The target is the putative mono-oxygenase ydhR from Actinomycetes: MRIRIVTFGLTIPVESYNAHAVQIAPEFTAWPGLLGKWWLSDTVSATFGGVYLFASRRDADRSRETGLFQGLFANPALKDITVQEYDVLDTATAITAPTTQTSALQETP

The starting binder is a nanobody: EVQLVESGGGLVQPGGSLTLSCAASGFTFSDYIMAWYRQAPGKKRELVAGISLDGYAKYMDSVKGRFTISRDNAKNSVYLQMNSLRAEDTAVYYCARPDSFFAFFNLNGLSWGQGTLVTVSS

Computed backbone of the complex, before any changes:
């Protein structure tokens, strides 16, 4: 599995971002290999973004070609954008995050 | 009715400067992100620069350091200061208003001006 961590600040009202996040969230359910996305809205640190879990590195790489991903970098609504990606240690993660991986394993005959 | 009217285009020598202006009407200007796009002959329309409500700006890499986008909310106007102009900057320049803060890259989700021609003679 592959994780992407995206963080940014806002140059627009937080409520406008939060409303957009809810509106656009269904589009991510159609991303091939996206197993989950955690949306960040931390008003104390003024940090927003997402944590993405991809089934594979190929799925993560292909998602970078999308308009949703590319649009992050040129949109002046978003500032100080950071993107980090990491491979997951799947064996250890299966022990500590059983709901995500255990649900997938339990649904397998 | 959203109206965007560009002005300030013309013929300029390489290394020269121009200031483009865009007068906006028919909406609450201070509530919207504004942008400049350009379309060179035979090419697709592309983003040049965008500016948020508070004046935070982003630029395409090819214009960064040479172009400056600005806005005057009291005058309902957005500007593009173009310095160190090059032949590859020759294009029709369009003022644009994204219909929402996140419609910035959907060319169908923007309101457009009619454009102003910039020609940089080599």
């Amino acid at each position: 599995m592959r994780i992407r961590i995206v963080t940014f600040g806002l140059t627009i009202p937080v409520e406008s971002y939060n409303a957009h996040a809810v509106q656009i969230a269904p589009e991510f359910t159609a991303w091939p290999g996206l197993l989950g996305k955690w949306w960040l809205s931390d008003t104390v640190s003024a940090t927003f973004g997402g944590v993405y879990l991809f089934a594979s590195r190929r799925d993560a790489d292909r998602s970078r070609e999308t308009g949703l991903f590319q649009g992050l970098f040129a949109n002046p609504a978003l500032k100080d954008i950071t993107v980090q990606e990491y491979d997951v240690l799947d064996t250890a993660t299966a022990i500590t995050a059983p709901t995500t991986q255990t649900s997938a394993l339990q649904e397998t005959p | 009715e959203v109206q965007l009217v560009e002005s300030g285009g013309g013929l300029v020598q390489p290394g020269g400067s121009l200031t483009l202006s865009c007068a906006a009407s028919g909406f609450t200007f201070s509530d919207y992100i504004m942008a400049w796009y350009r379309q060179a002959p035979g090419k697709k329309r592309e983003l040049v620069a965008g500016i948020s409500l508070d004046g935070y700006a982003k630029y395409m890499d090819s214009v960064k350091g040479r172009f400056t986008i600005s806005r005057d909310n009291a005058k309902n106007s957005v500007y593009l200061q173009m310095n160190s102009l090059r032949a590859e900057d020759t294009a029709v320049y369009y003022c644009a208003r994204p219909d929402s803060f996140f419609a910035f890259f959907n060319l169908n989700g923007l309101s457009w001006g009619q454009g102003t021609l910039v020609t940089v003679s080599s």

The site spans the target's helical stretches Y17–I24 and G67–A74, loops around T11–P13 and N75–I81, and strand residue W39. Numbering is sequential along each chain, without an antibody scheme. All structures and binding outcomes here are computed predictions, and none comes from an experiment. Each candidate is built on the incumbent, the best design so far, and compared with it.

## Candidate 1

Q: In the binder's CDR3, S100 has no lasting target contact, while F101 lies against target I12 and S16 and hydrogen-bonds to N75 through its backbone. What do S100N and F101I do together?

A: The candidate ranks higher and becomes the incumbent. N100 hydrogen-bonds to target Q23 and the backbone of H20. I101 touches I12, H20 and A77, keeps the N75 bond and adds a backbone bond to H20. Better anchoring to the helix probably helps, though neither substitution is tested alone.

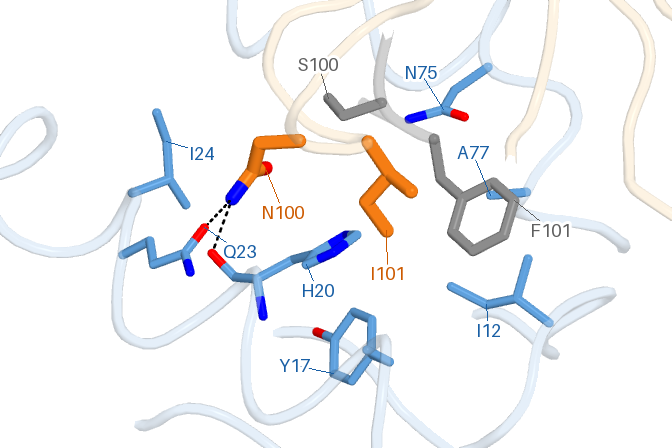
S100N and F101I, old side chains gray and new ones orange, with target I12, H20, Q23 and N75 in blue. Dashes in these pictures mark polar contacts in a single prediction; some don't hold up in repeat predictions, and the text doesn't count them.

## Candidate 2

Q: Binder I33 in CDR1 rests on target P76, and F102 in CDR3 on Y17, H20, A21 and I24. How do I33M and F102N fare?

A: They rank far lower, and the model cannot place the binder reliably. A small polar amide is probably a poor replacement for a ring on this largely hydrophobic surface, but I33M may contribute.

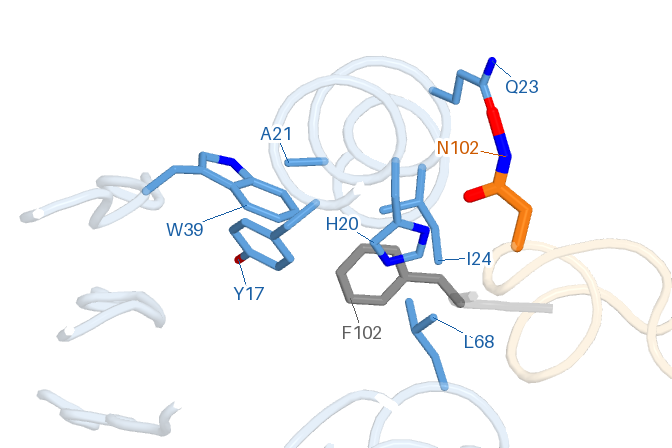
F102N beside target Y17, H20, I24 and W39.

## Candidate 3

Q: In CDR3, P98 has no regular target partner, while N100 bonds to target H20 and Q23. What follows from P98V with N100D?

A: The ranking is about level, and the incumbent stays. V98 finds no partner either, D100 only grazes H20, and binder I101 loses its bond to H20. New contacts from binder I33 to A77 and F104 to N75 may offset these losses.

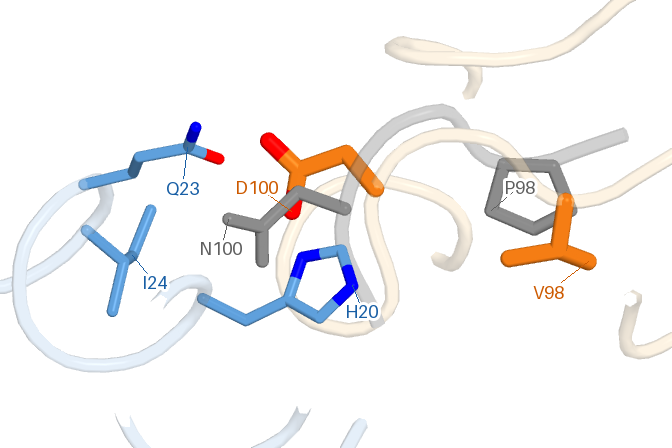
P98V and N100D with target H20, Q23 and I24.

## Candidate 4

Q: G109 in CDR3 does not consistently reach the target. What happens with G109Y?

A: Predicted binding hardly changes, and glycine is kept. Y109 hydrogen-bonds to target E27, but a bond at the edge of the site may do little more than replace bonds to water.

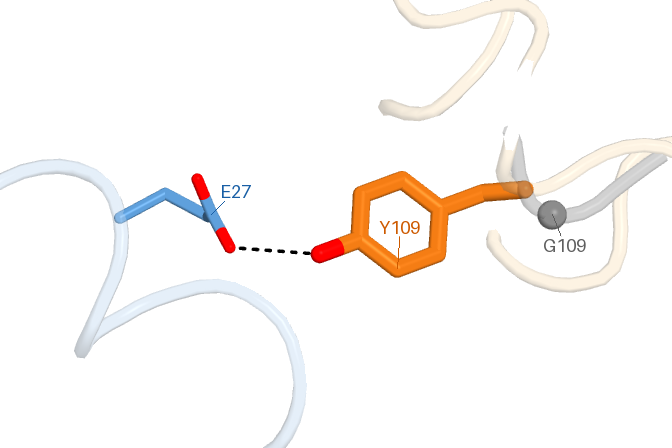
G109Y and target E27.

## Candidate 5

Q: Y56 in CDR2 lies across target T11, P76 and K79. What is the effect of Y56S?

A: It ranks about the same and is not adopted. S56 touches only T11, which suggests that the ring's contacts with P76 and K79 are dispensable.

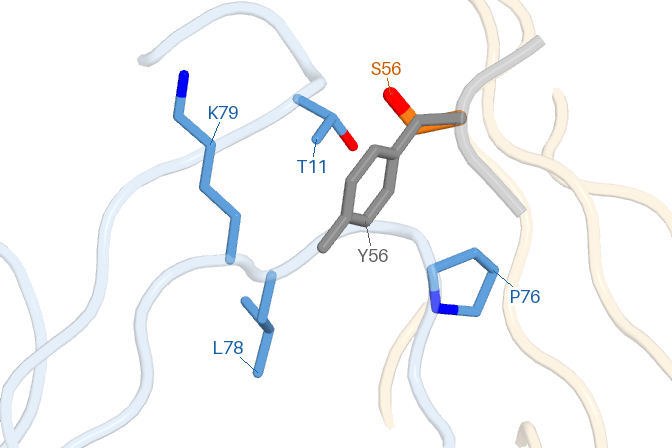
Y56S near target T11, P76 and K79.

## Candidate 6

Q: G50 in CDR2 just brushes target P76. How does the model respond to G50L?

A: It finds the candidate far less likely to bind and settles on no reliable complex. Glycine's lack of a side chain probably leaves room for the target loop, room that leucine would occupy.

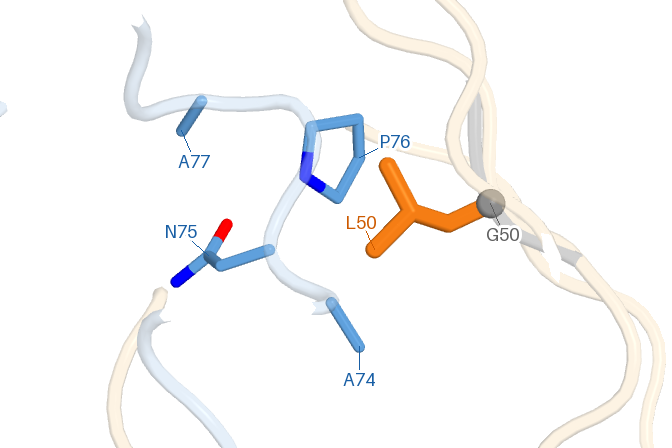
G50L laid onto the incumbent's pose, with target A74, N75, P76 and A77.

## Candidate 7

Q: L53 in CDR2 leans on target I12. Where does L53Y rank?

A: Roughly alongside the incumbent, which remains. Y53 keeps I12 and extends to P13, so the position seems to accommodate a ring without profiting from it.

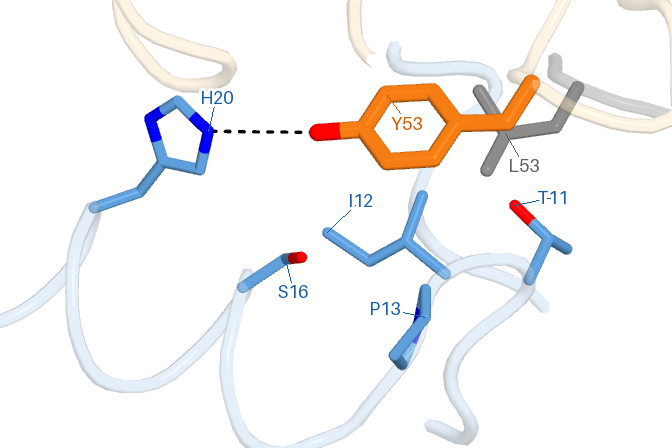
L53Y beside target I12 and P13.

## Candidate 8

Q: Binder L53 meets target I12, and Y56 meets T11, P76 and K79. What about L53I with Y56R?

A: The pair is predicted to impair binding greatly. I53 shifts to P13, and R56 retains T11 but brings its positive charge near target K79. Since serine is tolerated at 56, repulsion is a likelier cause than loss of the ring, although L53I cannot be excluded.

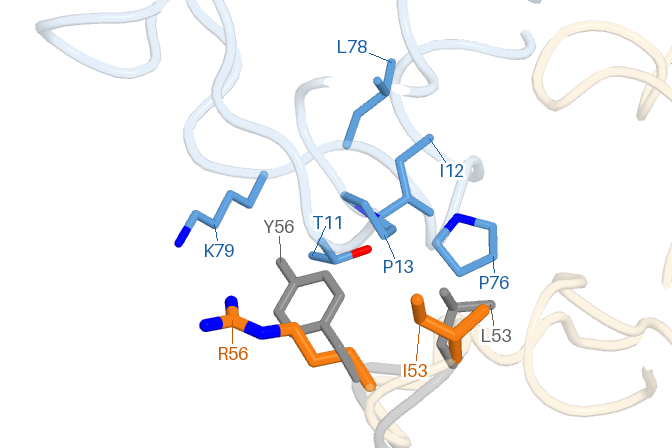
L53I and Y56R with target T11, I12, P13 and K79.

## Candidate 9

Q: F105 in CDR3 covers target G67 and G71, where glycines leave the helix backbone accessible. What does the added hydroxyl of F105Y do?

A: It leaves the ranking essentially unchanged, and phenylalanine stays. Y105 still covers those glycines and also touches L68. The shared flat ring is probably what suits this surface.

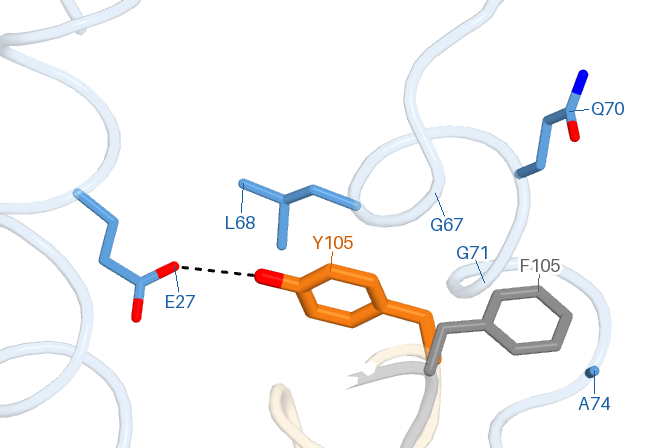
F105Y against target G67, L68 and G71.

## Candidate 10

Q: Binder G50 makes only glancing contact with target P76. How does G50I compare?

A: It ranks far lower. I50 does sit against P76, but binder K58 loses its bond to the L78 backbone, Y56 loses K79 and I101 loses I12. Despite some new contacts elsewhere, the added bulk appears to disturb how the binder sits.

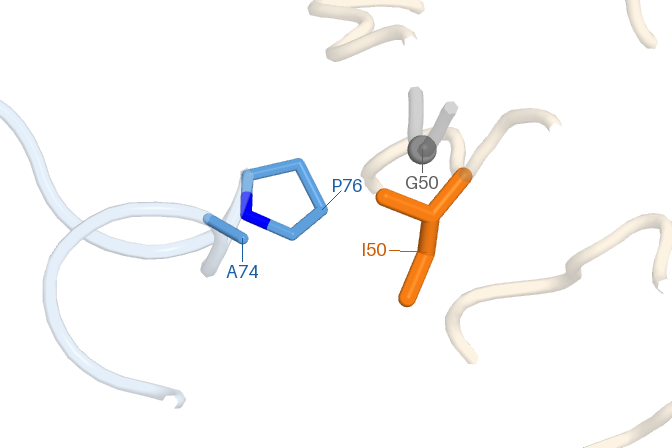
G50I with target A74 and P76.

## Candidate 11

Q: Binder G50 skims target P76, while I101 touches I12, H20 and A77 and bonds through its backbone to H20 and N75. What comes of G50L plus I101Y?

A: By the model, binding is much less likely, and no dependable arrangement emerges. G50L alone already does this, so the result says little about tyrosine at 101.

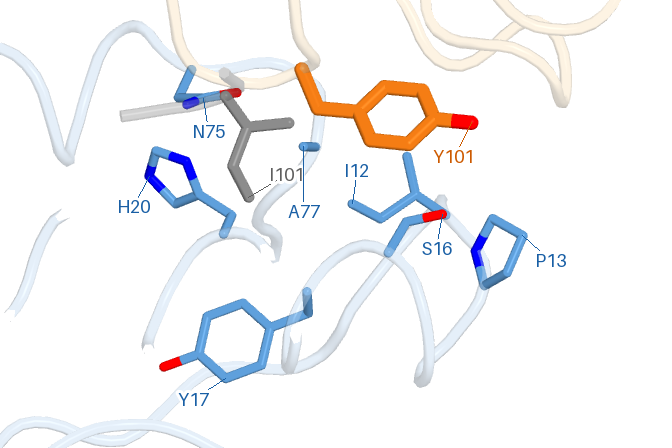
I101Y among target I12, H20, N75 and A77.

## Candidate 12

Q: K58 in CDR2 runs along target A74–P76 and hydrogen-bonds to the backbone of N75 and L78. Binder F102 rests on Y17, H20, A21 and I24. How do K58I and F102I rank?

A: Far lower, with the binder's placement uncertain. Isoleucine can neither donate lysine's side-chain hydrogen bonds nor match the breadth of a phenyl ring. Either loss, or both, could be responsible.

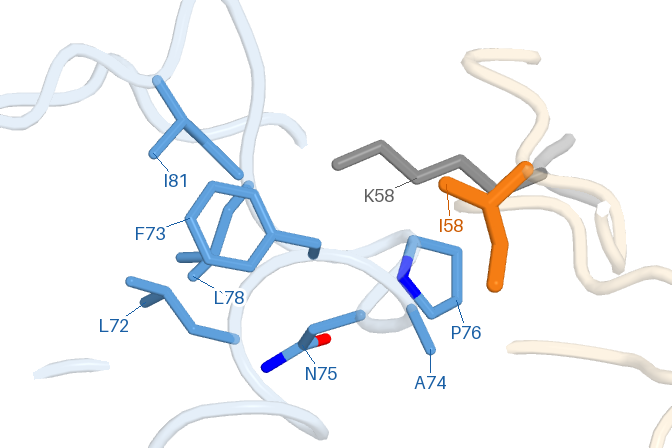
K58I beside target A74, N75, P76 and L78.

## Candidate 13

Q: Binder I101 sits among target I12, H20 and A77, with backbone bonds to H20 and N75. What does I101Y do alone?

A: It is predicted to impair binding. Y101 touches I12 and S16 and bonds to N75, as the original phenylalanine does, while binder N100 loses its bonds to Q23 and the H20 backbone. An aromatic ring here seems to hold its neighbor away from the helix.

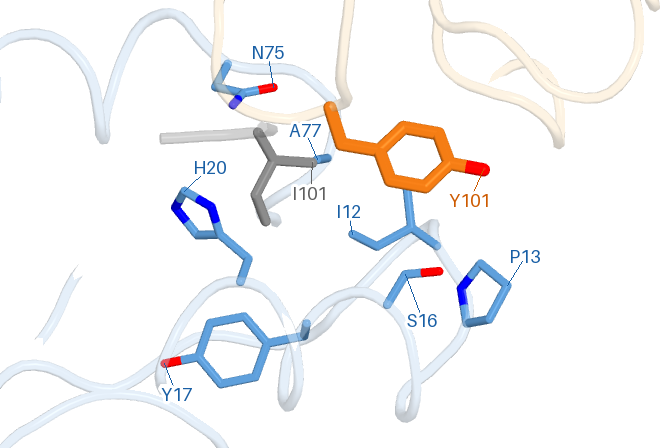
I101Y with target I12, S16, H20 and N75.

## Candidate 14

Q: F104 in CDR3 contacts target P76. What is the result of F104L?

A: This candidate ranks higher and takes over as the incumbent. L104 lies against N75, and binder N100 gains contact with I24 and a further bond to H20, although F102 loses A21. The smaller hydrophobic side chain may let CDR3 settle more comfortably.

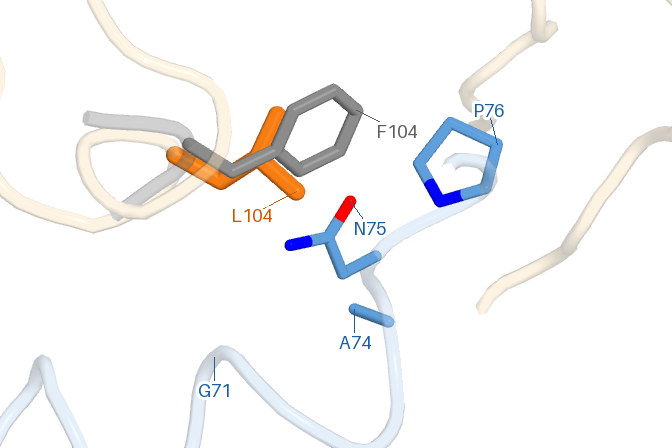
F104L near target N75 and P76.

## Candidate 15

Q: Binder G50 still only grazes target P76. What does G50Y bring?

A: A far lower ranking, without a trustworthy model of the complex. As with leucine and isoleucine, crowding next to the target loop is the likely explanation.

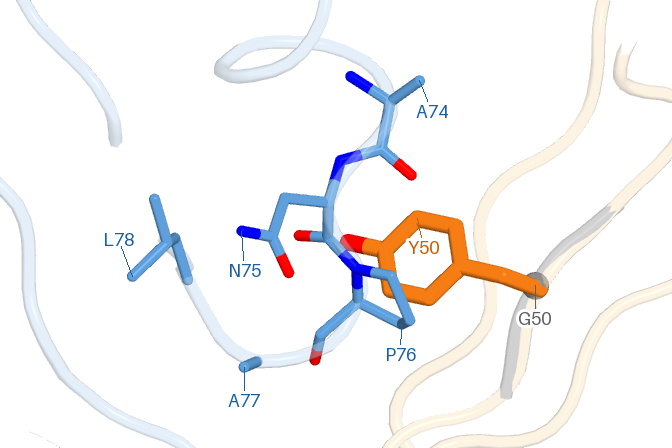
G50Y laid onto the incumbent's pose, with target A74 through L78.

## Candidate 16

Q: Binder K58 bonds to the backbone of target N75 and L78, and L104 touches N75. How do K58R and L104R fare together?

A: They are predicted to impair binding severely, and no clear binding mode appears. Arginine keeps the charge at 58 but may be too broad for lysine's place, while at 104 it puts a charge into a close contact. The two effects cannot be separated.

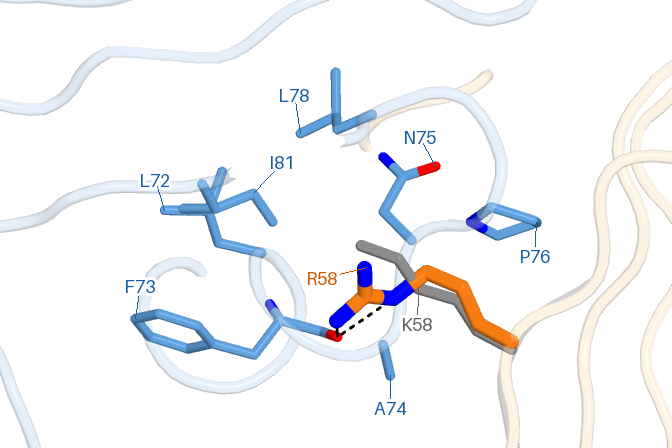
K58R beside target N75, P76 and L78.

## Candidate 17

Q: Binder L53 contacts target I12, and F105 now spans G67, Q70, G71 and A74. What happens with L53G and F105M?

A: The candidate ranks lower, so the incumbent stands. G53 has no lasting contact, and M105 retains only G67 and G71. Binder S52 also loses its bond to T11, and I101 its bond to H20. Reduced hydrophobic coverage is a plausible cause, at either position or both.

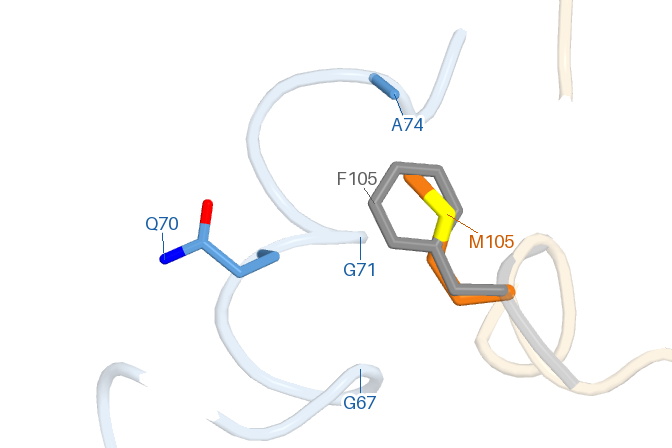
F105M with target G67, Q70, G71 and A74.

## The final design

The best design is candidate 14, which carries S100N, F101I and F104L and ranks far higher than the start: EVQLVESGGGLVQPGGSLTLSCAASGFTFSDYIMAWYRQAPGKKRELVAGISLDGYAKYMDSVKGRFTISRDNAKNSVYLQMNSLRAEDTAVYYCARPDNIFALFNLNGLSWGQGTLVTVSS

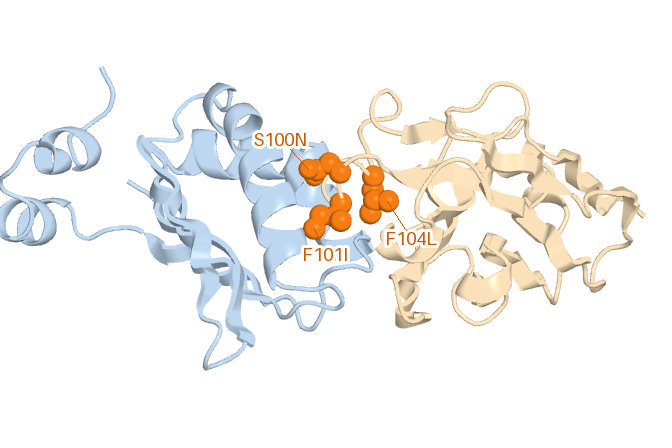
The final complex, target pale blue and binder pale orange, with side chains that differ from the start as orange spheres.

## What the target wants

The predictions favor a CDR3 that joins hydrogen bonding with hydrophobic fit. Asparagine at binder position 100 bonds to target H20 and Q23, although aspartate is tolerated alongside P98V. Aliphatic side chains suit 101 and 104, where isoleucine outranks tyrosine and leucine outranks phenylalanine, respectively. Aromatic rings appear to suit 102, against target Y17, H20, I24, W39 and L72, and 105, over G67 and G71, though each ring is removed only in paired substitutions.

In CDR2, the predictions favor glycine at 50 and, less certainly, lysine at 58 to bond with the target loop's backbone and leucine or tyrosine at 53 against I12. Binder I33 and S52 add contact with P76, and S52 bonds to T11. The main things to avoid are bulk at 50, tyrosine at 101 and probably positive charge at 56, next to target K79. Extra contacts from tyrosine at 53, 105 or 109 bring no predicted gain.